# Fitting a minibinder to an ABC transporter ATPase

The surface this binder covers belongs to an ABC transporter ATPase from unclassified Flavobacteriaceae. Formed mostly by helices and loops, it combines methionine, leucine and aromatic side chains with lysines, arginines and a few aspartates. The binder, 71 residues long, meets it with its second and third helices and the adjoining loops.

The target sequence, which may be a single domain of the protein: MVVPFSQLPDHSRIWIYPSSRRFTDSEMVQLQSDIEQFLTDWTAHGASLSAGYCIPHQQFIVFSLDEANQQATGCSIDKSVHFIQALEQSLSVRLLDKMNVHYSQDGTIQVVDLKVFKKMSKSGQVLPSTTVFNHLVTTKAEFESHWETSADQSWHSRYF

The starting binder: MSAAKRARKRKYLEEGLRIMRLYKRLGLSGNRSRTDEDVEKLADVYFDEDGPITEKAVDRFFDHLIQILLQ

Co-folded model of the target and the binder:
Amino acid sequence: MVVPFSQLPDHSRIWIYPSSRRFTDSEMVQLQSDIEQFLTDWTAHGASLSAGYCIPHQQFIVFSLDEANQQATGCSIDKSVHFIQALEQSLSVRLLDKMNVHYSQDGTIQVVDLKVFKKMSKSGQVLPSTTVFNHLVTTKAEFESHWETSADQSWHSRYF
Amino acid sequence: MSAAKRARKRKYLEEGLRIMRLYKRLGLSGNRSRTDEDVEKLADVYFDEDGPITEKAVDRFFDHLIQILLQ
């Protein structure tokens, strides 16, 4: 069943689909409707699962699943990826390119290729204190504590 | 890039691709949308620096690759 994201336990699994751009307000309304329908269907076709979502900064689609009773299957994960691919087509955005780096600069979220980010770190255009988005977090607890963090507290620190 | 450096990069890229395909085949990867291009991009990040490919670069490449695959 679909529950508010805040009600999922700390061990809940996280998937993050970072957008290549910020969603418009009208896109946000449609996304919330489509995601709620998807999660309803996704959790209805197997073992009883609790799922939730959030869309921080109008740019990151985050799913969370409480796997206390059953782990997500390969088939179940494929269906979520197919849903995200359909969103990519309808919105003309990228959501599955995990080699992009998202970071904050001057109050806005910037998106660059990983290779470019590494060069920027060497030239001082980004700093160890720069806010980054660590998309490698896997649990809700890690997401809440370590997702939006300084580069020196993330895997990005290896480039400084 | 020298021919020796290109050969060494290709060696580690091929090993990275084998690891990705193994993780997918065994159901160990949480994100099945990973492609050969993703591994190639990661190899570029760690191996296209000036000078020879260091053991530190190799370790960081595989560490980062495994973290991505376990997503």

All structures and binding outcomes described here are computed predictions, not measurements. Each trial alters the working design, meaning the best variant so far, and is compared with it.

## Charged positions on helices 3 and 2

Trial 1 makes the substitution Q67E in binder helix 3, and the variant far outperforms the starting design in silico. Gln67 rests against target Leu136. Glutamate, nearly the same shape, keeps that contact and adds a salt bridge to target Arg158, a likely source of the gain. Contacts also shift elsewhere, with binder Arg32 and Ser33 now reaching target Gly74 and Val81, respectively. This variant becomes the working design.

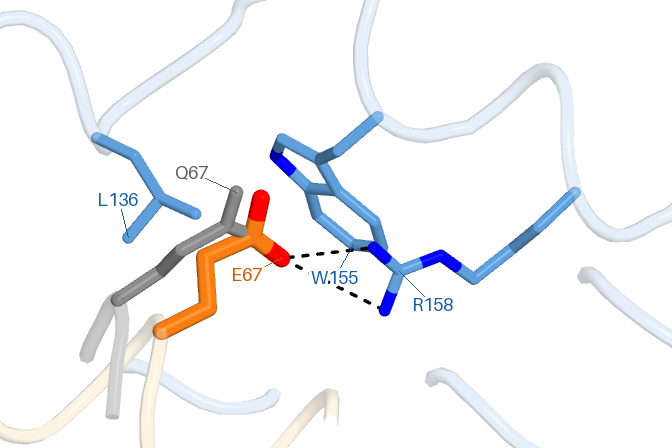
Q67E with target Leu136, Trp155 and Arg158, showing the old side chain in gray, the new one in orange and target residues in blue. Here and below, any dashes link polar atoms that lie close in one sampled model; a bond that most other predictions lack is treated as absent in the text.

Trial 2, K41E in helix 2, underperforms badly in silico. Lys41 forms a salt bridge with target Asp97 and lies against Met99, whereas the glutamate variant cannot be placed reliably on the target. Reversing the charge probably turns attraction to Asp97 into repulsion. The substitution is dropped.

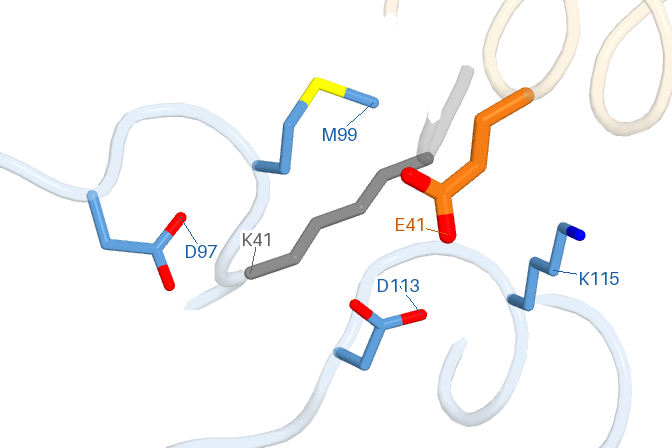
K41E beside target Asp97, Met99, Asp113 and Lys115.

## Helix 2 and its flanking loops

With V45N in helix 2, trial 3 underperforms the working design by a wide margin. Val45 nestles against target Leu114 and Lys115 and makes a backbone hydrogen bond to Lys118. Asparagine leaves the modelled complex uncertain, plausibly because its amide must shed water to enter a site better suited to hydrocarbon. Valine stays.

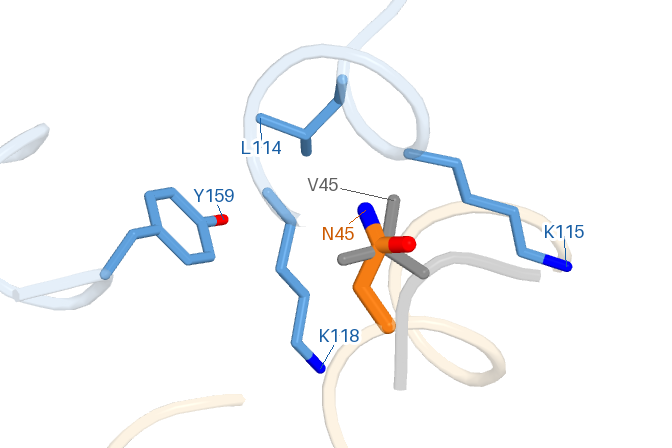
V45N among target Leu114, Lys115, Lys118 and Tyr159.

Trial 4 pairs L42V in helix 2 with D48N in the following loop, and it strongly underperforms in silico. Leu42 touches target Met99, while Asp48 forms a salt bridge with target Lys115. The variant has no dependable binding geometry. Either valine's shorter reach or the missing negative charge could be responsible, and neither substitution is kept.

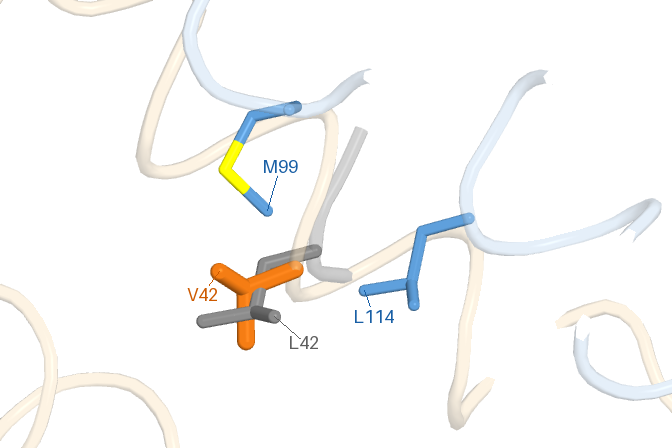
L42V, laid onto the earlier design's pose, with target Met99 and Leu114.

Trial 5 combines R34M, in the loop before helix 2, with Y46G in the helix itself. It too underperforms heavily and is set aside. Arg34 leans on target Lys98, and Tyr46 both touches and hydrogen-bonds to target Tyr159. No clear arrangement emerges for the variant. Glycine removes the ring and tends to destabilize helices, making it the likelier culprit, although the pairing leaves that unproven.

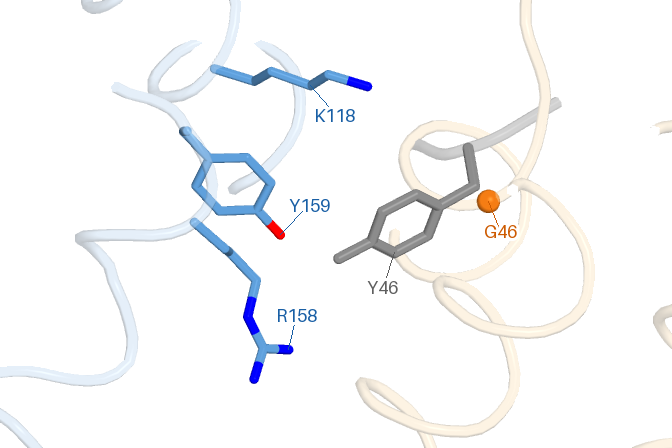
Y46G, superimposed on the earlier design's pose, with target Lys118, Arg158 and Tyr159.

In trial 6, L42M and D48Q together greatly underperform in silico. Leucine's contact with target Met99 and aspartate's salt bridge to target Lys115 are again at stake, and the binder's placement is again unresolved. Methionine is more flexible than leucine, and glutamine is uncharged. As in trial 4, shape and charge effects cannot be separated, and both original residues remain.

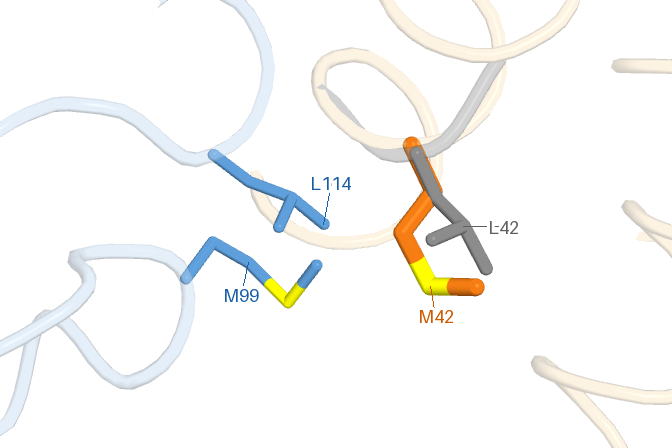
L42M, overlaid on the earlier design's pose, near target Met99 and Leu114.

Trial 7 introduces R34F and K41R, which together outperform the working design in silico. In the loop, Phe34 keeps arginine's contact with target Lys98 and also reaches Met99, a suitable nonpolar neighbor for a ring. On helix 2, Arg41 retains lysine's contacts with target Asp97 and Met99, and its broader charged group adds a salt bridge to Asp113. Some contacts disappear, including that of binder Glu67 with target Leu136. Either substitution could account for the improvement, and both are carried forward.

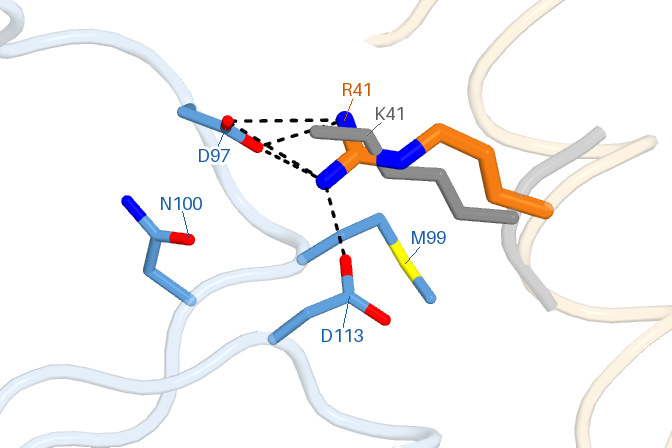
K41R with target Asp97, Met99, Asn100 and Asp113.

## The faces and edges of helices 2 and 3

H64E, the helix 3 substitution of trial 8, underperforms severely in silico. His64 lies against target Trp155 and Arg158 and hydrogen-bonds to the latter. With glutamate, the prediction settles on no trustworthy complex. An acid might seem a good partner for Arg158, but it probably cannot replace a ring beside tryptophan. Histidine is retained.

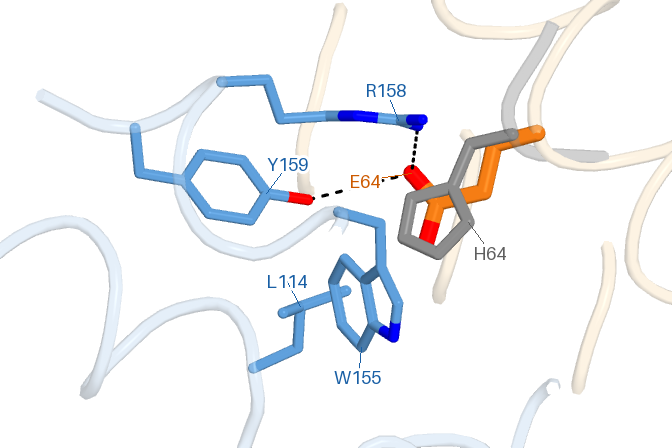
H64E near target Leu114, Trp155, Arg158 and Tyr159.

Trial 9 tests V45M in helix 2, and the result underperforms by a large margin. Methionine still touches target Leu114 and also lies against Lys118 and Tyr159, but valine's contact with Lys115 and its backbone hydrogen bond to Lys118 are gone. Together with V45N, this suggests that the site needs a side chain both nonpolar and compact. The working design keeps Val45.

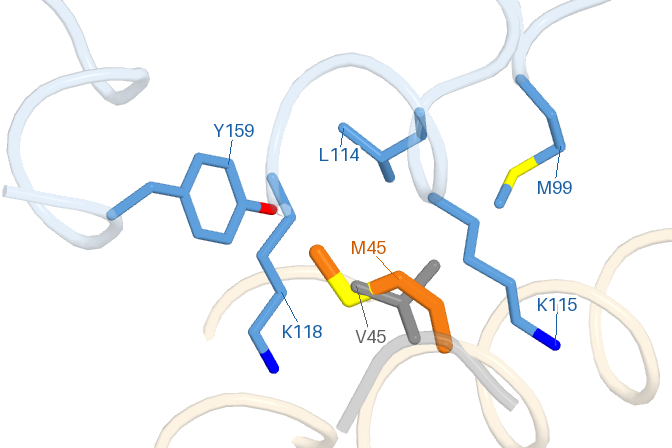
V45M among target Met99, Leu114, Lys115, Lys118 and Tyr159.

Trial 10 places D59S in helix 3 and performs about level with the working design. Neither aspartate nor serine makes a lasting contact with the target, which may be why removing the charge matters so little. Asp59 stays.

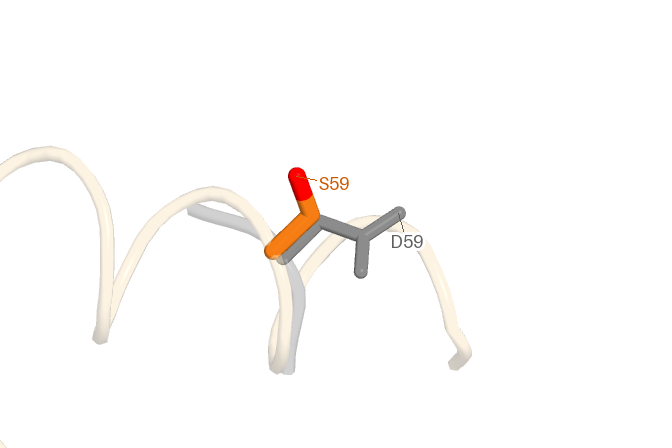
D59S, with no target residue close enough to be drawn.

Trial 11 joins D38T in helix 2 to H64Y in helix 3, a combination that sharply underperforms in silico. Asp38 touches target Met99 and sits near the like-charged Asp97, so threonine could in principle ease a repulsion. Tyrosine, however, may be too bulky for histidine's place against target Trp155 and Arg158. The variant yields no reliable structure to test either idea, and both substitutions are discarded.

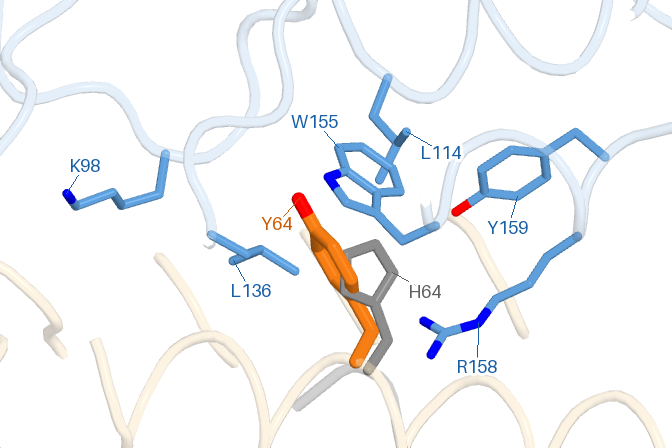
H64Y with target residues including Leu136, Trp155, Arg158 and Tyr159.

In trial 12, D44I in helix 2 underperforms the working design. Asp44 only grazes target Lys115. Isoleucine sits against that lysine, and binder Val45 gains contact with target Tyr159, but the salt bridge from binder Asp48 to Lys115 is lost. The extra nonpolar contact apparently fails to repay the loss of charge pairing, so Asp44 remains.

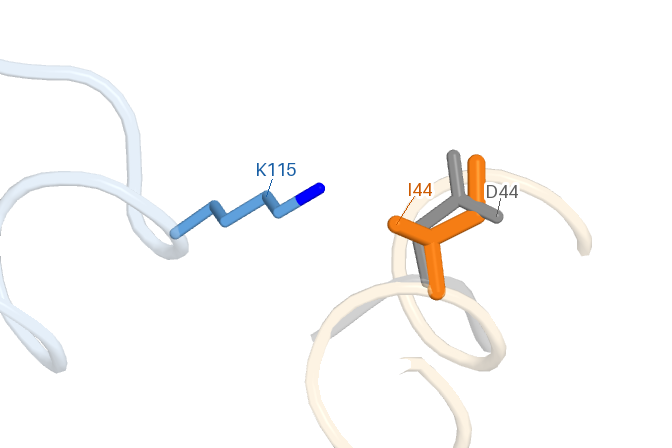
D44I next to target Lys115.

Trial 13 makes L42F on its own, and it substantially underperforms in silico. Phenylalanine preserves leucine's contact with target Met99 and extends to Leu114. Other contacts rearrange: binder Phe34 leaves Met99, while binder Ser33 gains a hydrogen bond to target Lys98. These changes do not clearly explain so large a decline, though the ring may crowd a space that fits leucine. Leu42 is kept.

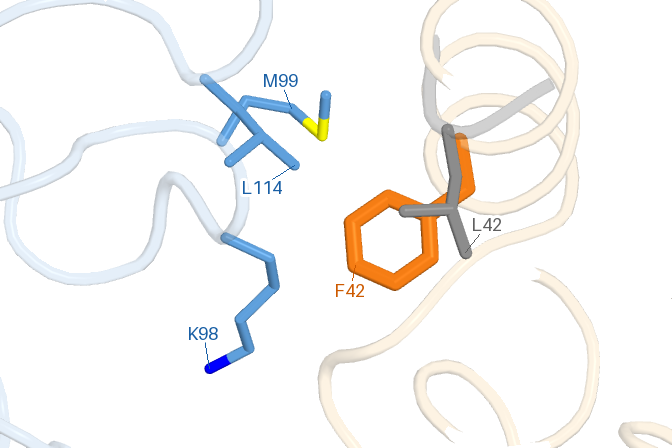
L42F with target Lys98, Met99 and Leu114.

Trial 14 reverses a charge in helix 3 with R60D and outperforms the working design in silico. Arg60 lies against target Arg158 and hydrogen-bonds to its backbone. Aspartate still touches Arg158 but lacks that bond, and binder His64 also loses its hydrogen bond to the same residue. Asp60 forms no salt bridge in the model, so the benefit may come from replacing a positive charge with a negative one beside the target's arginine. R60D joins the working design.

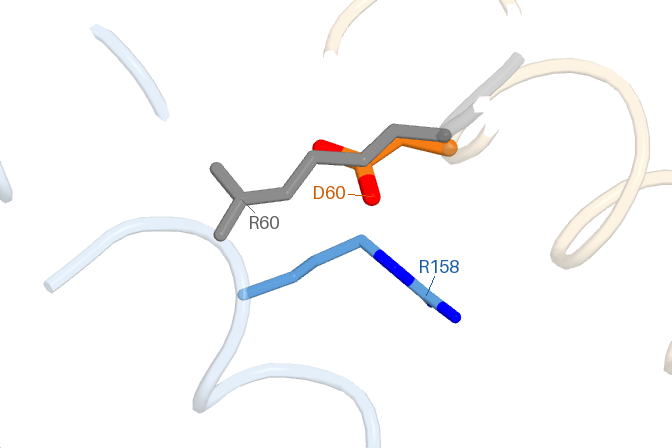
R60D beside target Arg158.

## Helix 1 and the loop that follows it

S29A, in the loop after helix 1, leaves predicted performance essentially unchanged in trial 15. Neither serine nor alanine engages the target consistently, so the hydroxyl appears dispensable. The substitution is not adopted.

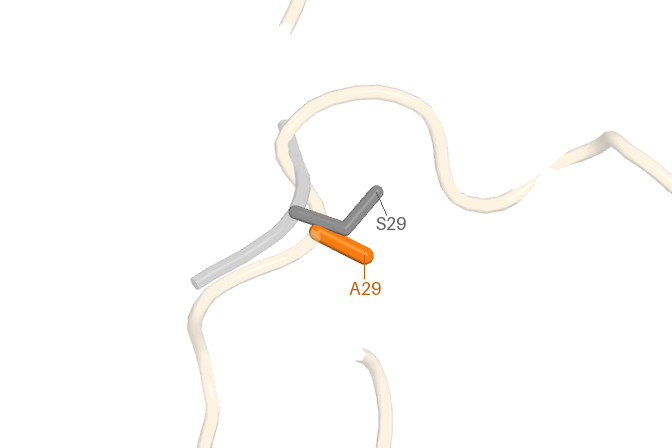
S29A, with no target residue within drawing range.

Trial 16 changes helix 1 with R8A and E14R, and roughly matches the working design in silico. Neither position holds a steady contact with the target before or after. Binder Asp38 is no longer close to the like charge of target Asp97, but this brings no evident advantage. The working design stands.

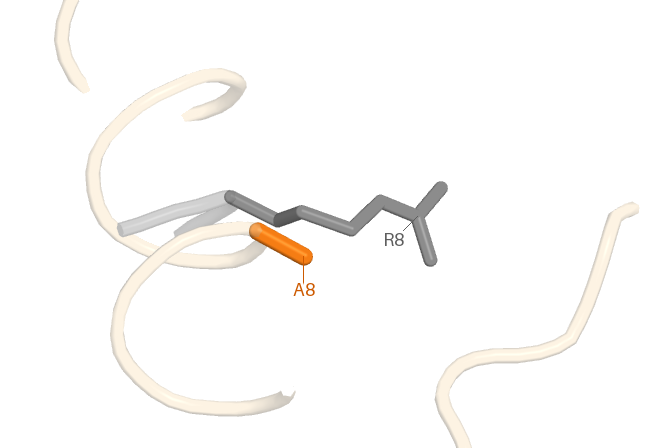
R8A, with no target residue near enough to show.

## Contacts with the target's helices

Trial 17 puts Y46E into helix 2, and the variant underperforms drastically in silico. Tyr46 rests its ring against target Arg158 and Tyr159 and hydrogen-bonds to Tyr159. Glutamate gives no convincing bound arrangement. As with the variant containing Y46G, losing the ring is a plausible cause, and a charge complementary to Arg158 does not appear to compensate. Tyrosine stays.

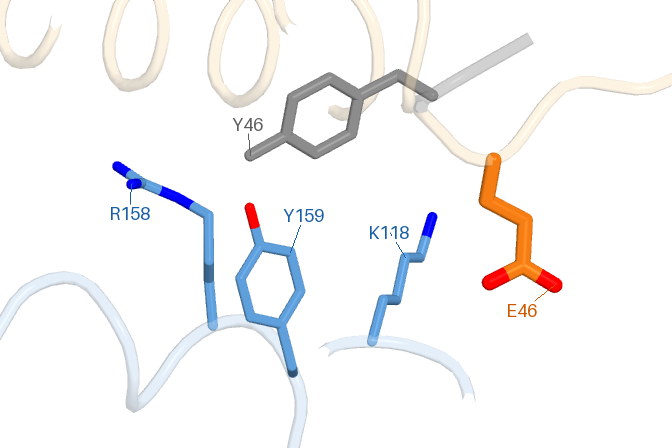
Y46E, laid onto the earlier design's pose, with target Lys118, Arg158 and Tyr159.

In trial 18, the loop substitution R32K performs on a par with the working design. Arg32 runs along target Gly74, Ile77 and Asp78, forming a salt bridge with Asp78, whereas lysine keeps only the Ile77 contact. The lost interactions seem to contribute little to predicted binding. With nothing gained, Arg32 is retained.

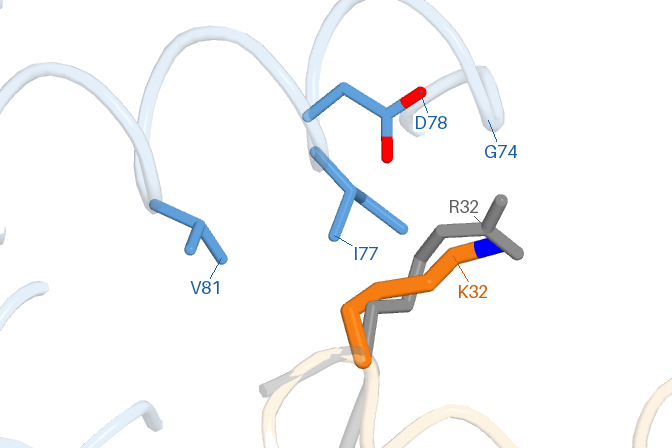
R32K with target Gly74, Ile77, Asp78 and Val81.

## The interface as a whole

The best design overall comes from trial 14. It carries R34F, K41R, R60D and Q67E, and it far outperforms the starting binder in silico.

Its sequence: MSAAKRARKRKYLEEGLRIMRLYKRLGLSGNRSFTDEDVERLADVYFDEDGPITEKAVDDFFDHLIEILLQ

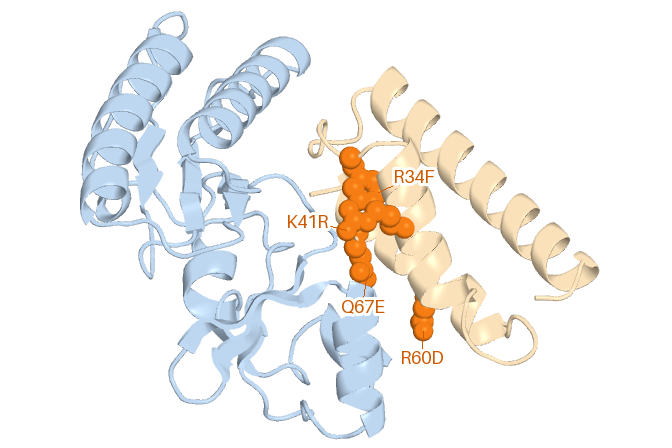
The whole final complex, with the target in pale blue, the binder in pale orange and side chains that differ from the start as orange spheres.

The predictions favor closely fitted side chains at the heart of the interface: binder Leu42 against target Met99, a compact Val45 against Leu114 and Lys115, Tyr46 against Arg158 and Tyr159, and His64 against Trp155 and Arg158.

Around these, they favor complementary charge. Acids at binder positions 60 and 67 suit target Arg158, and a positive residue at 41 suits target Asp97 and Asp113. Arginine there is favored together with phenylalanine at 34, although their separate contributions are unknown. The salt bridge from binder Asp48 to target Lys115 also looks worth preserving, though that position is never changed alone. The substitutions tried at binder positions 8, 14, 29, 32 and 59 make little difference.

The predictions disfavor an acid at binder position 41, a bulky ring at 42, isoleucine at 44, and a polar or longer side chain at 45. They also disfavor trading the rings at 46 and 64 for glutamate: negative charge near target Arg158 is predicted to help only where it leaves those rings in place.